Nanobody design against a DUF7041 protein from Hymenolepis diminuta

The target was a DUF7041 domain-containing protein from the tapeworm Hymenolepis diminuta, and the sequence used may be a single domain of it. The site was a mostly helical surface with adjoining loops, mixing hydrophobic, polar and charged side chains. Every structure and outcome here was computed, and none was tested at the bench.

Target sequence: MSNESELAVNAVVAPITYPILDPRNPYVWFRQVEKIWRLRVISKQKTMFQHVLSALSIVVAAQVIDIVDKAPEDKFYDTLKRAVISRLFDS

Starting nanobody (VHH), 117 residues: QVQLQESGGGLVQPGGSLRLSCAASGSDTSFDLGGWYRQAPGKQREPVAISILEGLTLYAEPVKGRFTISRDNAQNKVYLQMNSLKPEDTAVYYCWLLQLSGGTRSWGQGTQVTVSS

Backbone model:
């Protein structure tokens, strides 16, 4: 027995198409993604966190996961956003 | 408290296949993210594959097209199917699981994969 909401997300369609992340301008990307989430009424930190990870290389994603692993649960997205911008900006 | 057990490692010839398994046991074994790292002798640990959601995965460039990460949420397991193995894939492979809600990251003890004739 699987959860119908989990199956619908995985089996059919990602209902959201995100813009391509340009590492030279991550602020624009976050602004665009945050607008999509606002229009779609997406506010869960976990969902936002998972969607951002999917846009990263595995090396950056692994580093971000290590940082967020230490963060307060209610600040997962804010911590992730800062970490992604810092790493992409400084590279 | 979650404990992770890797299995499926061993010695295989170049071009062969192995399937690694990572099983969670203990209280509250559900997870949101899971993945695999590897560490070859004298090298830094590196990420191999990450399962972000079912069907949403990231792979390291050297393993793309050869390795497949998958998950069984009902049994709280994560798998790594390794095909077309090469000597440079020789390493200890570690699984990890992360539960985002109030959770911590759990690590396995590692399983040796050796690709040699």
């Amino acid at each position: 027995m699987s959860n119908e909401s989990e199956l619908a997300v995985n089996a059919v369609v990602a209902p959201i198409t995100y813009p391509i992340l340009d590492p030279r301008n991550p602020y624009v990307w976050f602004r665009q993604v945050e607008k999509i989430w606002r229009l779609r009424v997406i506010s869960k930190q976990k969902t936002m966190f998972q969607h951002v990870l999917s846009a990263l290389s595995i090396v950056v994603a692994a580093q971000v996961i290590d940082i967020v692993d230490k963060a307060p649960e209610d600040k997962f997205y804010d911590t992730l956003k800062r970490a992604v911008i810092s790493r992409l900006f400084d590279s | 408290q979650v404990q992770l057990q890797e299995s499926g490692g061993g010695l295989v010839q170049p071009g062969g296949s192995l399937r690694l398994s990572c099983a969670a046991s203990g209280s509250d074994t559900s997870f949101d993210l899971g993945g695999w790292y590897r560490q070859a002798p004298g090298k830094q640990r590196e990420p191999v594959a990450i399962s972000i959601l079912e069907g949403l995965t990231l792979y390291a460039e050297p393993v793309k097209g050869r390795f497949t990460i998958s998950r069984d949420n009902a049994q709280n397991k994560v798998y790594l199917q390794m095909n077309s193995l090469k000597p440079e894939d020789t390493a200890v492979y570690y699984c990890w699981l992360l539960q985002l809600s109030g959770g911590t990251r759990s690590w396995g003890q590692g399983t040796q994969v050796t690709v040699s004739s």

Numbering is sequential along each chain and follows no antibody scheme. At each step a script made substitutions in the nanobody, and the variant was compared with the working design, the best one up to then.

Step 1. Glutamine went in place of Glu54 and methionine in place of Tyr59, both in CDR2. Glu54 had no stable contact, and Tyr59 only grazed target Ile58. The predicted verdict was neutral. The new residues were just as peripheral, which probably explained the indifference.

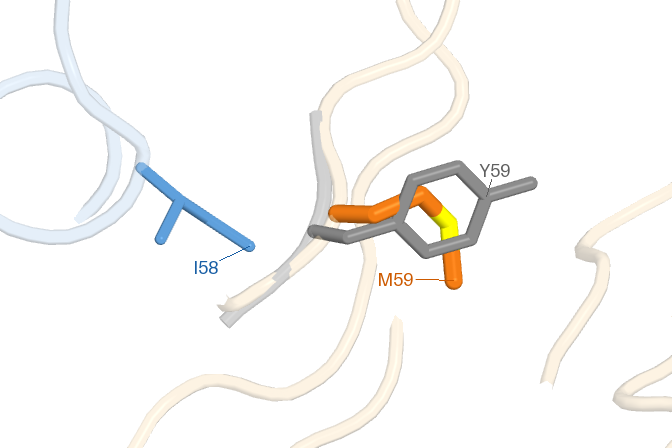
Methionine in place of Tyr59 near target Ile58, with the old side chain gray, the new one orange and the target blue. Throughout, dashed lines are the polar contacts of just the one model drawn; a bond that most other predictions lack is treated as absent in the text.

Step 2. Phenylalanine in place of Leu58 (CDR2) came with tryptophan in place of Arg105 (CDR3). The leucine had rested on target Ile58, while the arginine formed a salt bridge to target Asp66 and lay against Asp69. The pair sharply loosened predicted binding. No reliable pose emerged, so crowding by either ring was only a guess.

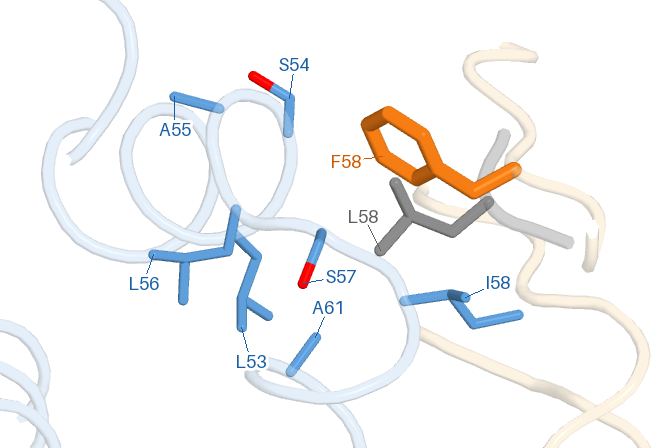
Phenylalanine in place of Leu58, with target residues Leu53 to Ile58 and Ala61.

Step 3. Serine went in place of Leu33 (CDR1), which covered target Phe49 and Ile65, and arginine in place of Thr104 (CDR3), which brushed target Asp69. These hurt modelled binding badly. The complex could not be placed with confidence. Serine may have left the hydrophobic patch uncovered, though the arginine could have contributed.

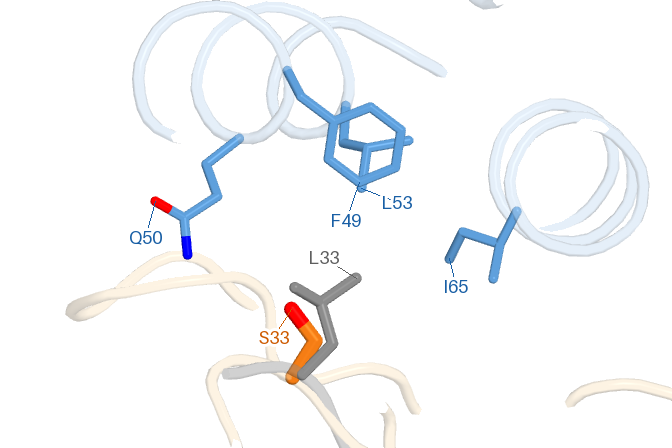
Serine in place of Leu33, overlaid on the earlier pose, with target Phe49, Gln50, Leu53 and Ile65.

Step 4. The binder took histidine in place of Leu53 (CDR2), which lay against target Gln50, and tyrosine in place of Thr104, at the edge of target Asp69. Its predicted affinity held steady. Both newcomers kept the old contacts, and binder Leu98 settled against Asp69. Both positions seemed to have room for a ring.

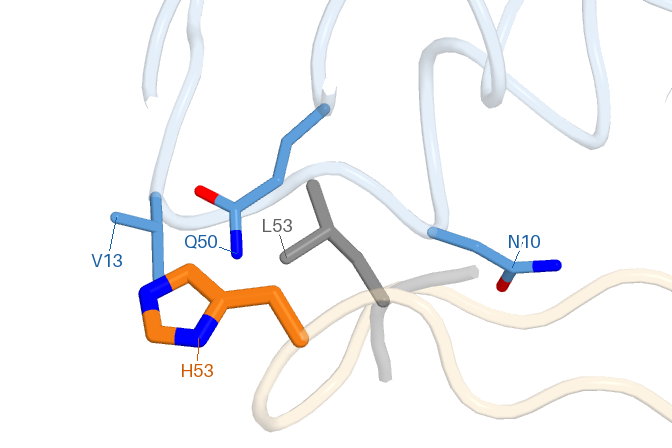
Histidine in place of Leu53, with target Asn10, Val13 and Gln50.

Step 5. Asparagine went in place of both Tyr59, near target Ile58, and Leu98 (CDR3), which skimmed target Ile65 and Asp69. The computed verdict was neutral. Asn59 stayed marginal and Asn98 hydrogen-bonded to Asp69, but binder Leu33 left target Phe49 and binder Trp96 left Ile65. The polar gain may have offset the lost packing.

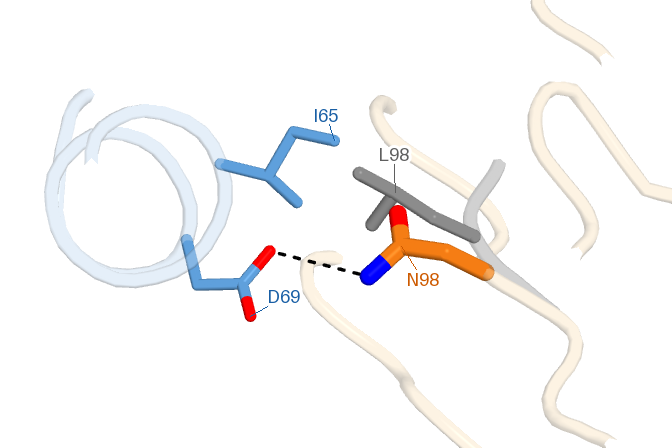
Asparagine in place of Leu98, with target Ile65 and Asp69.

Step 6. Phenylalanine in place of the peripheral Tyr59 accompanied tyrosine in place of Arg105, the partner of target Asp66 and Asp69. The pair preserved predicted binding. Phe59 stayed peripheral, and Tyr105 gave up the salt bridge and only grazed Asp69. Binder Leu98 gained packing on Asp69, while binder Asp32 lost its packing on target Lys46. The bridge to Asp66 appeared dispensable here.

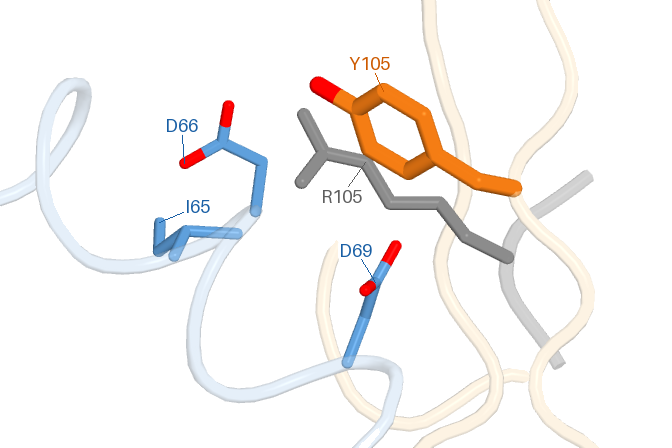
Tyrosine in place of Arg105, with target Ile65, Asp66 and Asp69.

Step 7. Serine went in place of Leu53, beside target Gln50, and methionine in place of Leu58, on target Ile58. They neither helped nor hurt modelled binding. Ser53 almost lost touch with Gln50, whereas Met58 spread across target Ser57, Ile58 and Ala61. A flexible hydrophobic chain apparently fitted there, perhaps compensating for the serine.

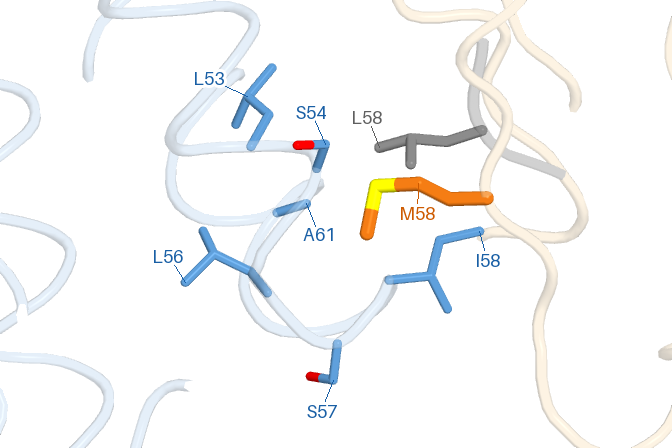
Methionine in place of Leu58, with target Leu53, Ser54, Leu56, Ser57, Ile58 and Ala61.

Step 8. The binder received tyrosine in place of Leu58, against target Ile58, and lysine in place of Gly102 (CDR3), which skirted target Glu73. Its expected affinity fell steeply. There was no trustworthy pose to inspect. A ring at 58 was again a suspect, but the loop may also have needed glycine's flexibility.

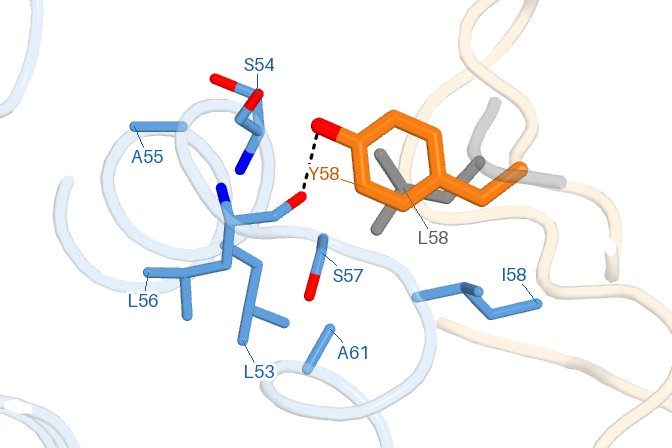
Tyrosine in place of Leu58, with target residues Leu53 to Ile58 and Ala61.

Step 9. Phenylalanine in place of Leu58 was paired with aspartate in place of Gly102, the same neighbors of target Ile58 and Glu73. The predicted verdict was a large loss. Again the pose was unresolved, as with every aromatic tried at 58. That suggested a space too tight for a rigid ring, although none was tested alone.

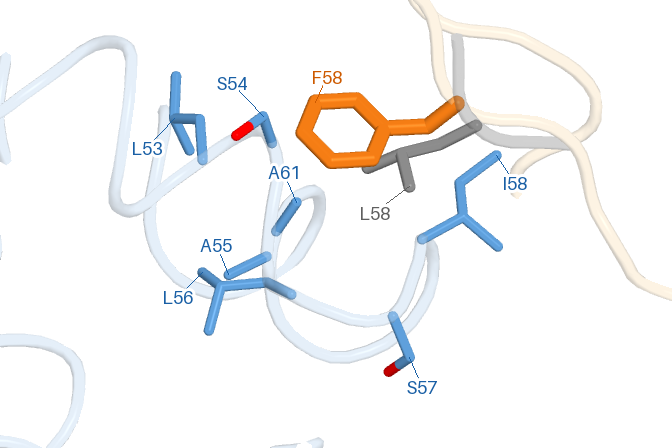
Phenylalanine in place of Leu58, beside target Ile58, Ala61 and neighboring residues.

Step 10. In CDR3, phenylalanine went in place of Leu100, which sat on target Lys46, Phe49 and Phe76, and arginine in place of Gly103, which had no lasting contact. The pair tightened predicted binding and entered the working design. Phe100 added target Gln50 and Val68 to the leucine's contacts. Arg103 hydrogen-bonded to the backbone of target Val68, Asp69 and Ala71, and binder Leu98 reached Val68. Fuller packing and a polar anchor presumably outweighed the loss of binder Asp32's salt bridge to Lys46 and binder Leu33's contact with Phe49.

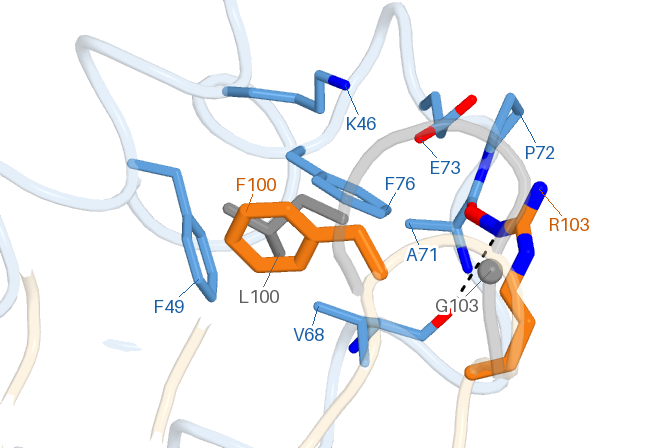
Phenylalanine in place of Leu100 and arginine in place of Gly103, with target Lys46, Phe49, Val68, Ala71, Glu73 and Phe76.

Step 11. Tyrosine in place of Ile52 (CDR2) came with asparagine in place of Arg103. The isoleucine had touched target Gln50, Leu53 and Ser54, with a backbone hydrogen bond to Gln50, and the arginine had held the backbone around target Asp69. The changes greatly hurt modelled binding. Tyr52 kept the packing, the hydrogen bond passed to binder Leu53, and Asn103 still bonded to target backbone. Binder Leu98 and Phe100 both left target Val68, but the contacts hardly explained so large a drop.

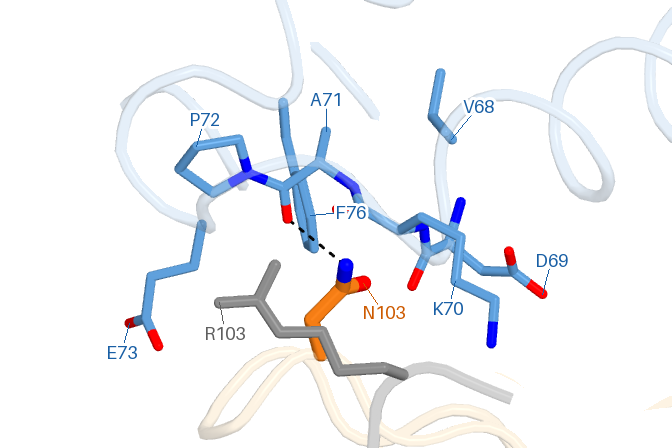
Asparagine in place of Arg103, with target residues Val68 to Glu73 and Phe76.

Step 12. The binder took asparagine in place of Leu56 (CDR2), which leaned on target Ser54, and phenylalanine in place of Leu98, then on target Val68. Its predicted affinity rose, and both were carried forward. Asn56 hydrogen-bonded to Ser54, and Phe98 met target Phe49. Binder Asp32 and Leu33 recovered their contacts with target Lys46 and Phe49, while binder Phe100 left Gln50 and Val68. Each new side chain plausibly matched its partner better, polar with polar and ring with ring.

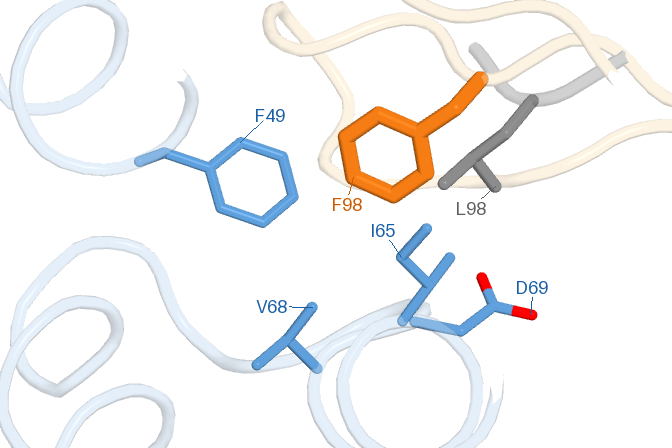
Phenylalanine in place of Leu98, with target Phe49, Ile65, Val68 and Asp69.

Step 13. Serine went in place of Asn56, bonded to target Ser54, and leucine in place of Phe98, on target Phe49. The computed verdict was a loss. Ser56 kept the hydrogen bond, but Leu98 scarcely reached Phe49. Binder Arg105 gained a salt bridge to target Asp69 while leaving Ile65. The missing ring was the likelier cause.

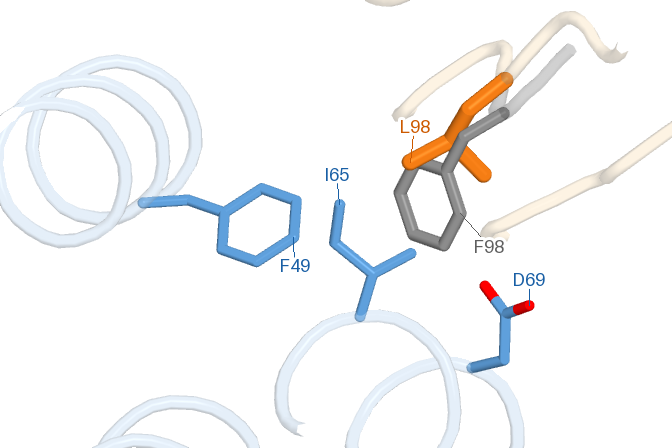
Leucine in place of Phe98, with target Phe49, Ile65 and Asp69.

Step 14. Leucine went in place of Phe100, by then on target Gln45, Lys46, Phe49 and Phe76, and isoleucine in place of Arg103, which now bonded backbone to backbone with target Lys70 and lay on Glu73 and Phe76. The pair strongly loosened predicted binding. Leu100 fell short of Gln45. Ile103 still packed but made no hydrogen bond, and binder Arg105 lost its backbone bond to target Asp69. CDR3 seemed less well anchored.

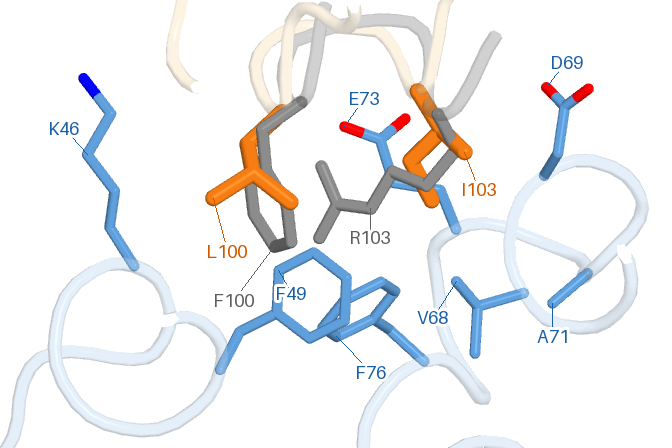
Isoleucine in place of Arg103 and leucine in place of Phe100, with target Lys46, Phe49, Asp69, Glu73 and Phe76.

Step 15. Aspartate in place of Tyr59, on the fringe of target Ile58, came with proline in place of Phe100, on the patch around target Phe49 and Phe76. They severely hurt modelled binding. Asp59 stayed on the fringe, Pro100 retained only target Lys46, and binder Arg103 lost its bond to target Lys70. Since position 59 had tolerated other changes, the short, rigid proline was probably responsible.

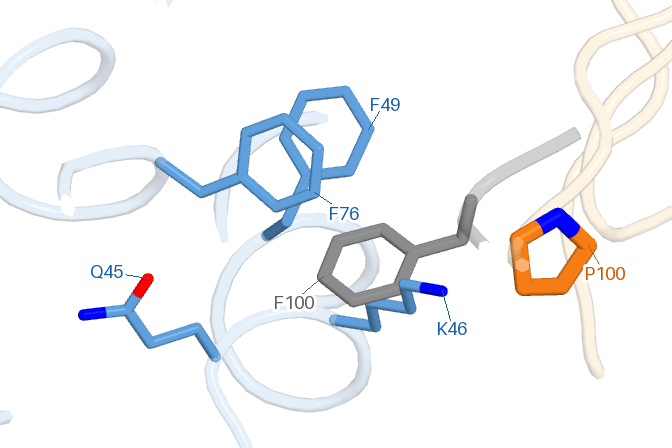
Proline in place of Phe100, with target Gln45, Lys46, Phe49 and Phe76.

Step 16. The binder received methionine in place of Ile50 (CDR2), which touched target Ile58 and Ala62, and leucine in place of Phe100, on the Phe49 and Phe76 patch. Its expected affinity fell sharply. Met50 added target Ala61 and Ile65, but Leu100 lost Gln45 and Phe76. Binder Ile52, Phe98 and Arg103 also shed contacts. Every variant that removed Phe100 had suffered, suggesting that its ring both filled the patch and steadied the loop.

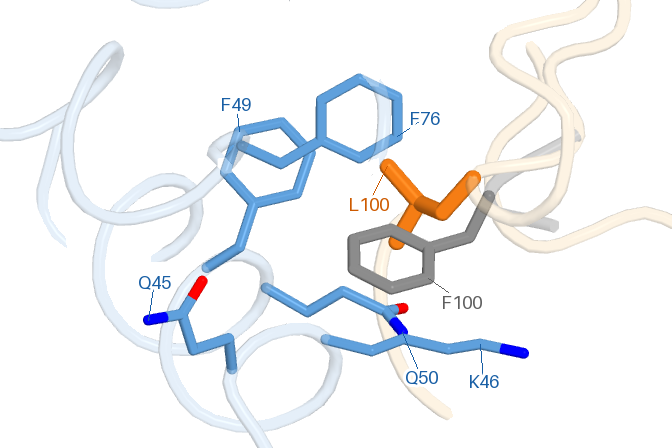
Leucine in place of Phe100, with target Gln45, Lys46, Phe49, Gln50 and Phe76.

Step 17. Serine went in place of Asn56, the partner of target Ser54, and valine in place of Phe98, the partner of target Phe49. The predicted verdict was a loss. The hydrogen bond survived, but Val98 touched target Val68 instead, and binder Asp32 and Leu33 let go of target Lys46 and Phe49. This again pointed to the ring, although serine was present both times.

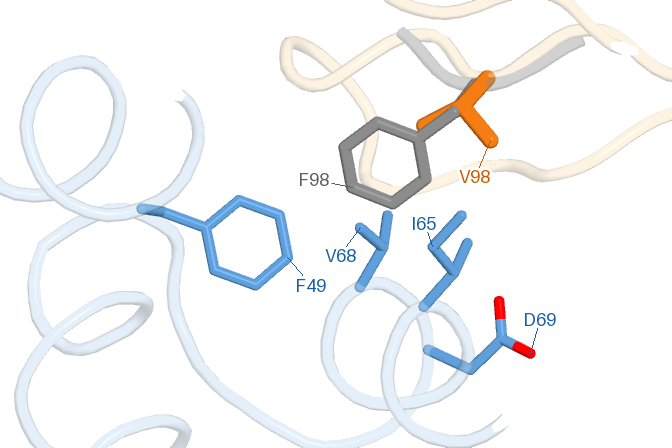
Valine in place of Phe98, with target Phe49, Ile65, Val68 and Asp69.

Step 18. Tryptophan went in place of Leu53, against target Gln50, and lysine in place of Arg105, which engaged target Ile65, Asp66 and Asp69. The pair tightened predicted binding and joined the working design. Trp53 extended to target His51, and Lys105 kept the arginine's interactions while adding packing on Asp69. Binder Phe98 reached target Val68, and framework residues Tyr37 and Pro47 reached target Ala62 and Val59, respectively. The nanobody seemed to sit closer, though neither substitution could be credited alone.

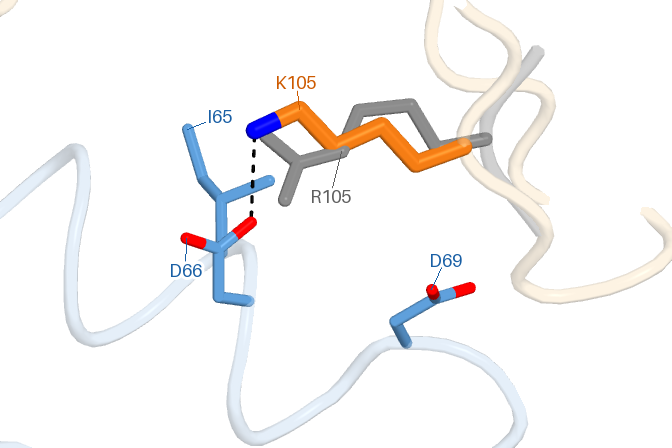
Lysine in place of Arg105, with target Ile65, Asp66 and Asp69.

Step 19. Leucine in place of Trp53, on target Gln50 and His51, came with lysine in place of Leu58, on target Ile58. They greatly hurt modelled binding. Leu53 lost His51, and binder Tyr37 left target Ala62. Lys58 still touched Ile58 and hydrogen-bonded to the backbone of target Ser54 and Leu56, but those bonds may not have repaid the cost of partly burying a charge.

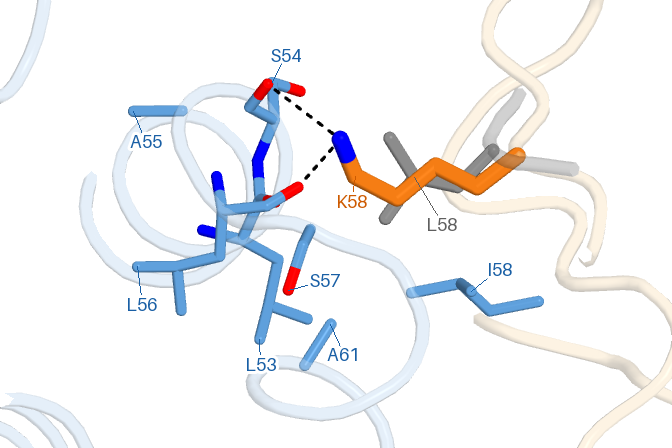
Lysine in place of Leu58, with target residues Leu53 to Ile58 and Ala61.

The best design was that of step 18, carrying Trp53, Asn56, Phe98, Phe100, Arg103 and Lys105. It had a confidently modelled interface and was predicted to bind far better than the starting nanobody.

Final sequence: QVQLQESGGGLVQPGGSLRLSCAASGSDTSFDLGGWYRQAPGKQREPVAISIWEGNTLYAEPVKGRFTISRDNAQNKVYLQMNSLKPEDTAVYYCWLFQFSGRTKSWGQGTQVTVSS

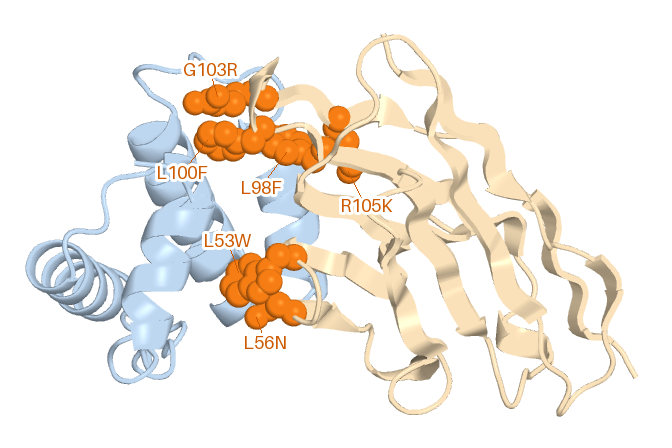
The final complex, with the target pale blue, the binder pale orange and the substituted side chains as orange spheres.

For this target, the predictions favored hydrophobic cover of Phe49, Phe76 and Ile65, supplied by phenylalanines at binder positions 98 and 100 together with Leu33 and Trp96. Around target Ile58 and Ala62 they favored aliphatic side chains, namely binder Ile50 and Leu58, with methionine tolerated at 58. Around target Gln50, His51 and Ser54, the preferred binder residues were Ile52, a broad ring at 53 and a small hydrogen-bonding side chain at 56. Arginine at binder position 103 suited the target loop near Lys70, and lysine at 105 suited Asp66 and Asp69. Binder Asp32 paired with target Lys46, although designs had fared acceptably without either salt bridge. Binder position 59 appeared permissive.

The predictions argued most consistently against aromatics at binder position 58 and smaller side chains at 100 or 98 once phenylalanine was there. They also cautioned against serine at 33, tyrosine at 52, lysine at 58, a charge at 102 and replacing Arg103. All substitutions were tested in pairs, so these single-position preferences remained inferences.